The starting design is an 89-residue minibinder against the SP-0191-like C-terminal domain-containing protein.

Target sequence: MRKSVVLLGASLLLLTACSQKSAQNQSGANKTGSSVVKKDSVVTKSFQQKQTVQGIEQTLTQTISYEGKTFKKFVINLEQILPEEMKNVLAGQDLESNKAQLISSFETAAGLDKFKSLDGVDVKTDITKDYVIKVAINMDMSKINLDEASKLDNYGAMFSTIKNLTPKQYIESVKAAGAKEVANP

Starting design: QNNNFFFFSFFFNPKPIDKEEYEKYVKKYKKKFKEEAKEYGMDLDDDEVDELAKLIESAIDPDDDDDDGISFWRLSWLFEFLLKLKLKQ

This is the structural model for those sequences.
């Protein structure tokens, strides 16, 4: 196995935003009791990081939903322009006719095949007509078996980190890495 | 600034490979072409493998004097794409 392929797959991180916003709105109705200590509302925050690697701008947006010390949902949106070698292979060919092969090859090279088969994980990859690759990954933390997921070669370390950090600790690490808080999508 | 975000390693770009490393990778991916194609029920001969190798070289060497070269991640994606296109035929 190539070191670069394994390393690339092991470092990929994933999440979902929209449905947790609805749950957070529902939590507002729970404030009717007097003297009730009520702290369990779902918080959703989004963080964005941009970098340029070999002339390719990459945008990573993480949307993290949590309640107290429990992760509820992760959404990751990844965007980058297609590398030049891929455009060279496509030269003169119809993108839509080759889109399926381009998407599946990306997911295989990124080590996503086993990852996307996990219960609680949904991966959607698309390529726009402007040659932008968009990956939307949704992780329902109530369905994911973190002990089993942490054993994956490609993304086990991500799940180990999520297993061992509180949401606030994770968010601090996201900010320390240079991501900036942005509006929820 | 580095840290827990190595989970995004397909954005994380290892050092581009030099010519010697590229040639070693080419030998390995020719064998990998045969192995993966066989998993899909296709038995590539040596001429077909050599054709795919030429397509890789053509795709990454169009006339761009890129000092950085290609990374293993992008080379792996190119390899997977060309294999998937071959299987489509």
């Amino acid at each position: 196995m190539r070191k670069s392929v394994v390393l690339l797959g092991a470092s990929l991180l994933l999440l979902t935003a929209c449905s947790q916003k609805s749950a957070q709105n529902q939590s507002g109705a729970n404030k009717t009791g007097s003297s009730v200590v009520k702290k369990d509302s779902v918080v959703t925050k989004s963080f964005q990081q941009k970098q340029t690697v070999q002339g390719i701008e990459q945008t990573l947006t993480q949307t993290i939903s949590y309640e107290g010390k429990t992760f509820k949902k992760f959404v990751i949106n990844l965007e980058q322009i297609l590398p030049e070698e891929m455009k060279n292979v496509l030269a003169g060919q119809d993108l839509e006719s080759n889109k399926a092969q381009l998407i599946s090859s990306f997911e295989t090279a990124a080590g996503l095949d086993k990852f996307k088969s996990l219960d609680g994980v949904d991966v959607k990859t698309d390529i726009t007509k402007d040659y932008v690759i968009k990956v939307a990954i949704n992780m329902d933390m109530s369905k994911i078996n973190l002990d089993e997921a942490s054993k994956l070669d490609n993304y086990g370390a991500m799940f180990s980190t999520i297993k061992n950090l509180t949401p606030k600790q994770y968010i601090e690490s996201v900010k320390a890495a240079g991501a900036k808080e942005v509006a929820n999508p | 600034q580095n840290n827990n975000f190595f989970f995004f390693s397909f954005f994380f770009n290892p050092k581009p490979i030099d010519k010697e490393e590229y040639e070693k990778y080419v030998k390995k991916y020719k064998k990998k072409f045969k192995e993966e194609a066989k998993e899909y029920g296709m038995d590539l001969d040596d001429d077909e493998v050599d054709e795919l190798a030429k397509l890789i070289e053509s795709a990454i060497d169009p006339d761009d004097d890129d000092d950085d070269g290609i990374s293993f991640w992008r080379l792996s994606w190119l390899f997977e794409f060309l294999l998937k296109l071959k299987l489509k035929q």

The binder's fourth helix lays W77 and F81 into a hydrophobic patch around target M86 and L102, flanked by polar contacts from binder R74, K84 and K88. Its phenylalanine-rich N-terminal loop and first helix reach target L60, I76 and L78.

All structures and binding effects here are computed, not measured. Each round mutates the working design, the best binder so far.

## Round 1

Together, D68E, K84P and K88L are expected to lower affinity sharply. The variant cannot be placed reliably on the target, so its contacts are unknown. Proline may distort the fourth helix, and leucine cannot reproduce K88's hydrogen bonds to target S97 and N98.

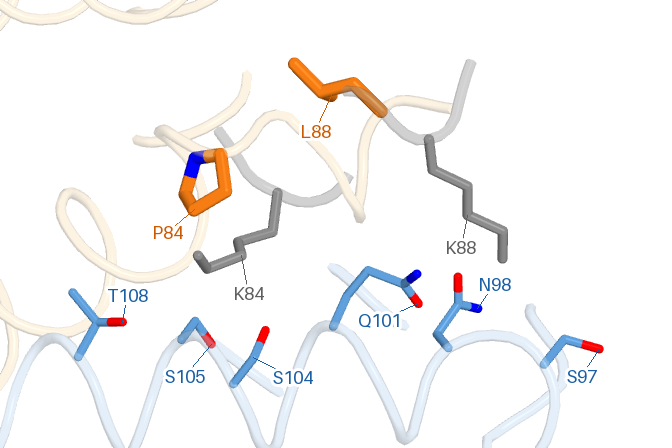
K84P and K88L overlaid on the earlier pose near target S97, N98 and Q101, with old side chains gray, new ones orange and target residues blue. Throughout, dashed lines are the polar contacts of just the one model drawn; only those that persist from model to model count as bonds in the text.

## Round 2

With F11Y, D68E and F81H, the binder is predicted to bind far worse. Again no dependable pose emerges. F11 lay against target L78 and F81 against target M86, V89 and L102, so more polar rings may suit these greasy surfaces poorly.

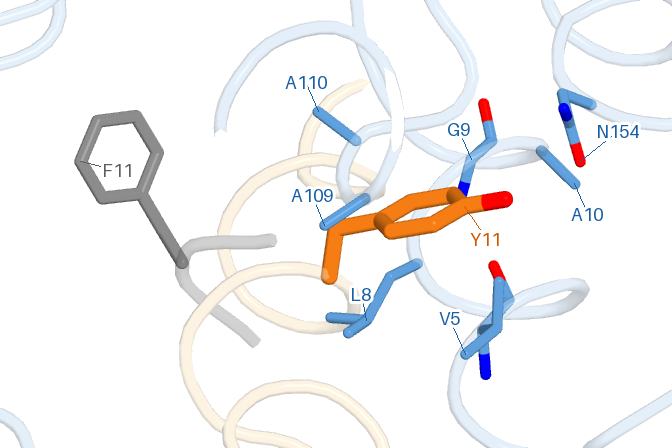
F11Y overlaid on the earlier pose near target L8, A109 and A110.

## Round 3

The I56V variant's affinity is estimated to exceed the working design's, and the mutation is kept. Neither side chain at this third-helix position steadily touches the target, so the effect is probably indirect. Binder F12 and P14 gain target L60 and V53 respectively, while F10 leaves target L8.

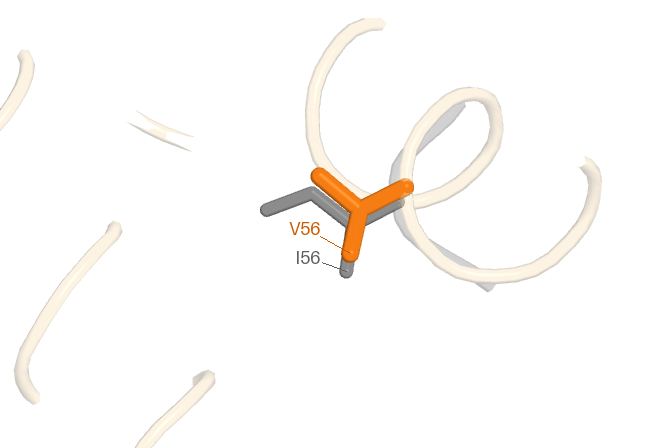
I56V, with no target residue close enough to draw.

## Round 4

Adding F5Y, P14Q and W77F is predicted to outperform the working design, and all three carry forward. In a shifted pose, F77 keeps most of tryptophan's hydrophobic neighbours without its hydrogen bonds, suggesting that those bonds are dispensable. Y5 hydrogen-bonds to target Q49, while Q14 gives up proline's contact with target V53. The credit cannot be divided.

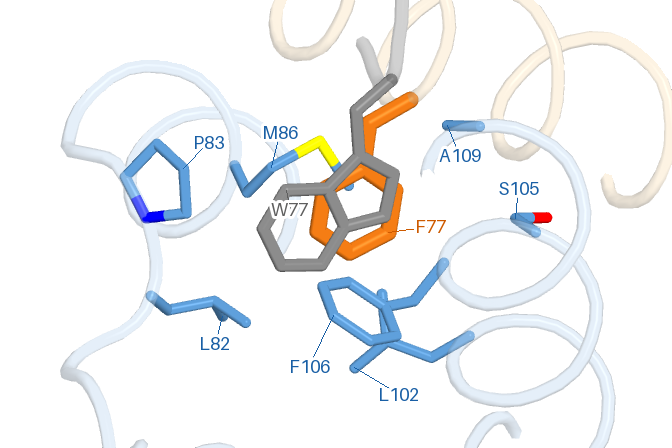
W77F among target L82, M86, L102 and F106.

## Round 5

F7L, A59E and W73F are expected to lower affinity. The pose moves, and L7 loses the ring's contacts with target I76, F115 and Y155. E59 still hydrogen-bonds to target N88, while F73 trades target P83 for A109. Lost burial at position 7 is one plausible cause.

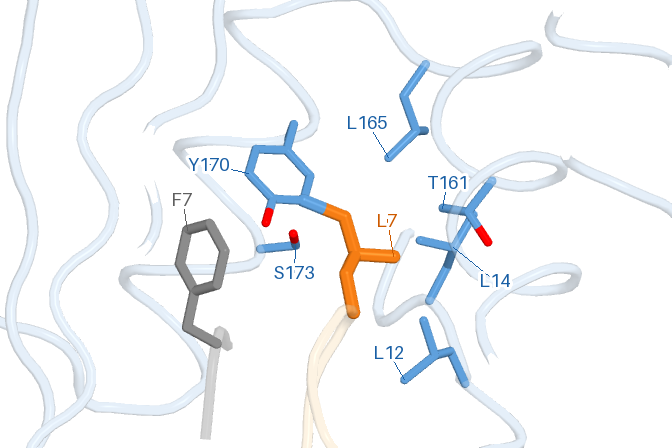
F7L near target T161, L165 and Y170, with the old binder overlaid on the new pose.

## Round 6

With K84L alone, predicted binding is far worse. Leucine still meets target Q101 and S104, but binder E80 loses its backbone hydrogen bond to target S105, and F77 leaves target A109. This polar face of the target helix probably suits a hydrocarbon side chain poorly.

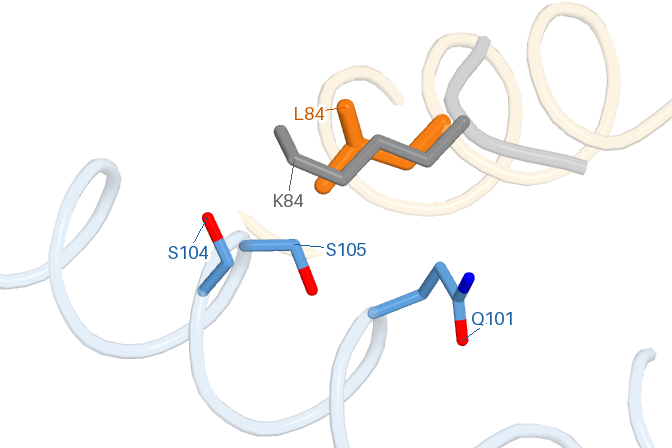
K84L beside target Q101, S104 and S105.

## Round 7

The F81L variant's estimated affinity is close to the working design's, and it is not adopted. Leucine retains target M86, V89 and L102 but no longer reaches target L90 or N98. New contacts from binder L85 to target N98 and Q101 may compensate.

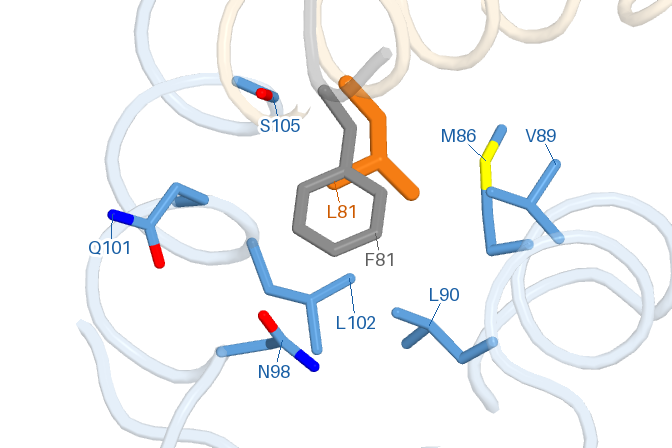
F81L among target M86, V89, L90 and L102.

## Round 8

Against G69E, F81L and K88S, the working design remains the better predicted binder. E69 keeps the backbone hydrogen bond to target Q54, and L81 keeps most of the ring's contacts. S88 loses lysine's hydrogen bonds to target S97 and N98, a likely cost, though not tested alone.

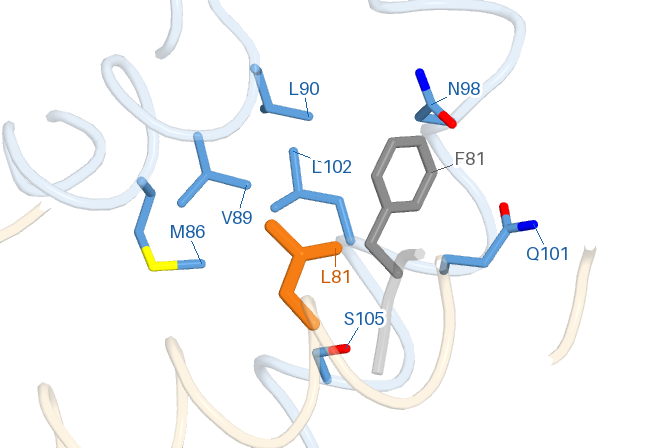
F81L with target M86, L90, N98 and L102.

## Round 9

F11L, P62A and K84R are expected to raise affinity, and all join the working design. R84 adds hydrogen bonds to target S104 and T108, consistent with this polar face favoring a long hydrogen-bond donor. A62, in the third helix, gains target N88, while L11 keeps target A110 but leaves target F106. Any of the three may contribute.

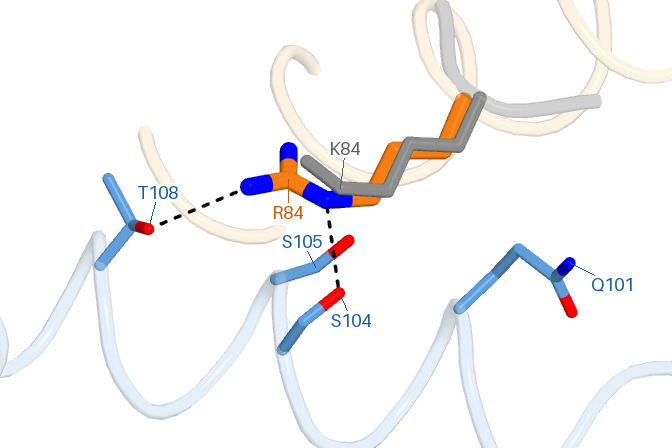
K84R beside target Q101, S104, S105 and T108.

## Round 10

With F10I, F12N and N13G in the first helix, modelled binding is far worse. The pose shifts: position 10 moves from target N154 and Y155 to target L78 and L112, and N12 loses phenylalanine's hold on target L78. Removing the rings probably costs hydrophobic burial, and glycine may loosen the helix.

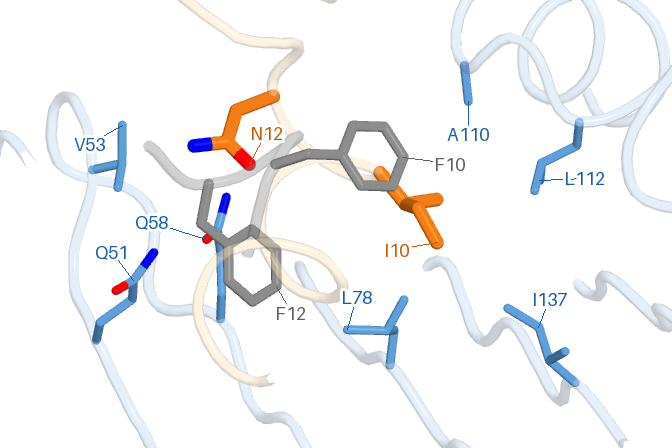
F10I and F12N near target Q58, L78 and L112, with the old binder overlaid on the new pose.

## Round 11

Affinity with F8P, N13G and F81L is estimated to be far below the working design's. The binder repositions, with P8 losing target L78 and I137, and L81 losing target L90, N98, Q101 and S105. Both hydrophobic regions appear to suffer.

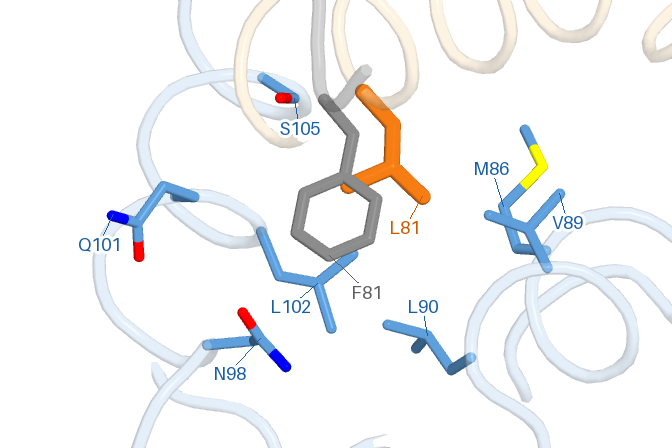
F81L near target M86, V89, L102 and S105.

## Round 12

If F81L is made alone, the working design is now predicted to be by far the better binder. The pose shifts, and leucine holds only target V89 and L102, losing the backbone hydrogen bond to target S105. The same mutation was neutral in round 7, so tolerance for it apparently changed with the round 9 mutations.

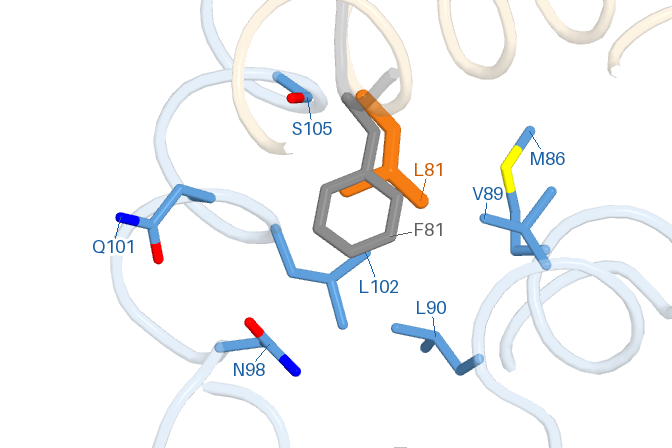
F81L beside target V89, L90, L102 and S105.

## Round 13

F8P, F12N and F81L are expected to lower affinity greatly. In the altered pose, positions 8 and 12 both lose target L78, and L81 again lacks the bond to target S105. F81L alone is already costly in this design, so the others' share is unclear.

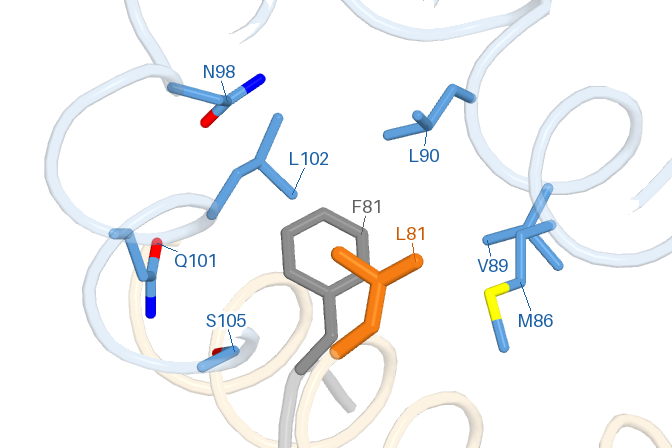
F81L among target M86, L90, Q101 and L102.

## Round 14

With S9N, F10I and N13G, the binder is predicted to bind worse. I10 loses the ring's contacts with target N154 and Y155, and N9 only grazes target Q51 and Q58. Retaining binder F12 may be why the drop is smaller than in round 10.

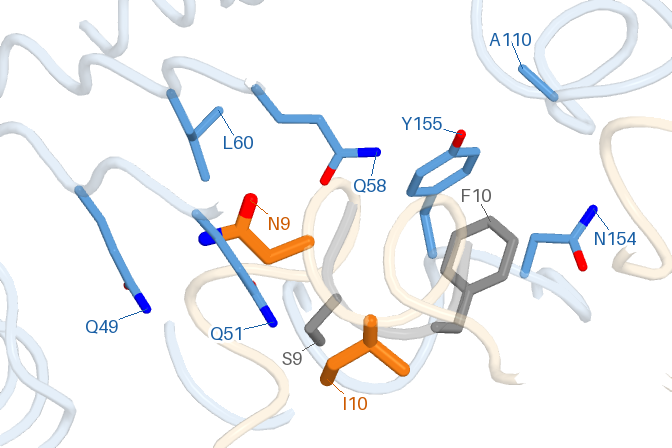
F10I and S9N near target Q51, Q58, N154 and Y155.

## Round 15

The F8Y variant's estimated affinity is lower than the working design's. As the pose shifts, the ring leaves target L78, I137 and Y155 for target L60, and neighbouring F7 loses target M139 and M158. The added hydroxyl probably fits poorly in this largely nonpolar site.

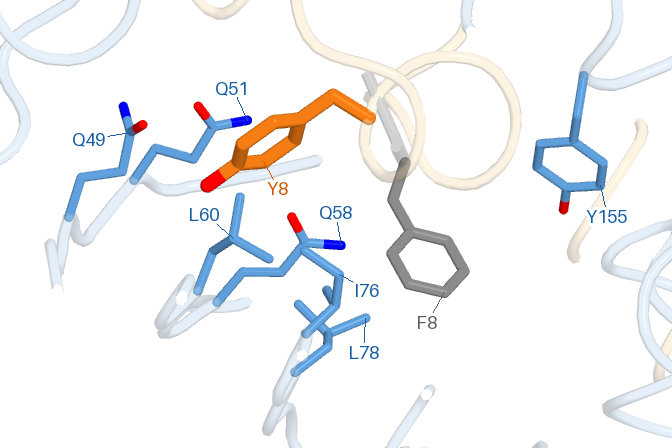
F8Y near target L60, I76, L78 and Y155.

## Round 16

Against F7R, D63F and L78F, the working design stays ahead in predicted binding. The pose changes, and R7 has no lasting contact where phenylalanine met target I76, M139, Y155 and M158. F63 removes a negative charge near target E84, and F78 keeps leucine's partners. Losing the hydrophobic anchor at position 7 may outweigh any benefit.

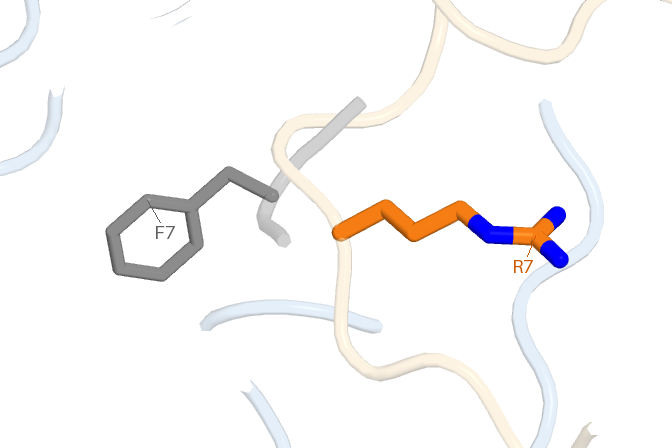
F7R with the old binder overlaid on the new pose and no target residue close enough to draw.

## The resulting design

The best design is that of round 9, carrying F5Y, F11L, P14Q, I56V, P62A, W77F and K84R. It is predicted to bind far better than the start, with a confidently modelled interface.

Final sequence: QNNNYFFFSFLFNQKPIDKEEYEKYVKKYKKKFKEEAKEYGMDLDDDEVDELAKLVESAIDADDDDDDGISFWRLSFLFEFLLRLKLKQ

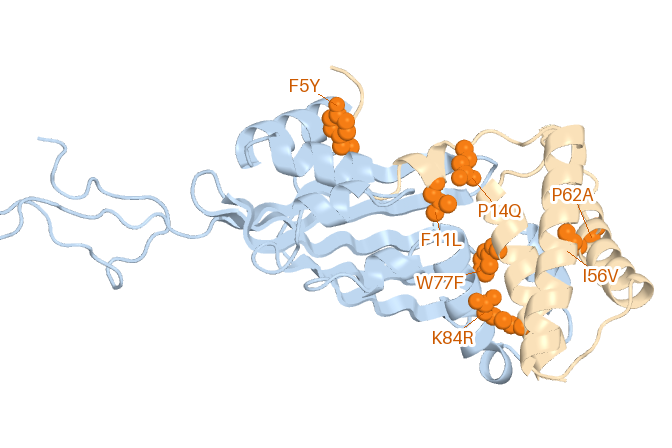
The final complex, with the target pale blue, the binder pale orange and mutated side chains as orange spheres.

## What the target wants

The predictions favor a binder that covers two hydrophobic regions. On the fourth helix, W73, F77, L78 and F81 cover target P83, M86, V89, L102 and F106. Phenylalanine suffices at 77 and is safer than leucine at 81. Near the N-terminus, phenylalanines at 7, 8, 10 and 12 cover target I76, L78, I137, M139 and Y155, although only position 8 was tested alone.

At the edges, the predictions favor long, basic hydrogen-bond donors: R74 pairs with target E85, R84 bonds to target S104 and T108, and K88 to target S97 and N98. They disfavor leucine at 84 and tyrosine at 8. On the weaker evidence of combined mutations, they also disfavor replacing the rings at 7, 10 and 12, shortening K88, and introducing proline at 8 or 84 or glycine at 13.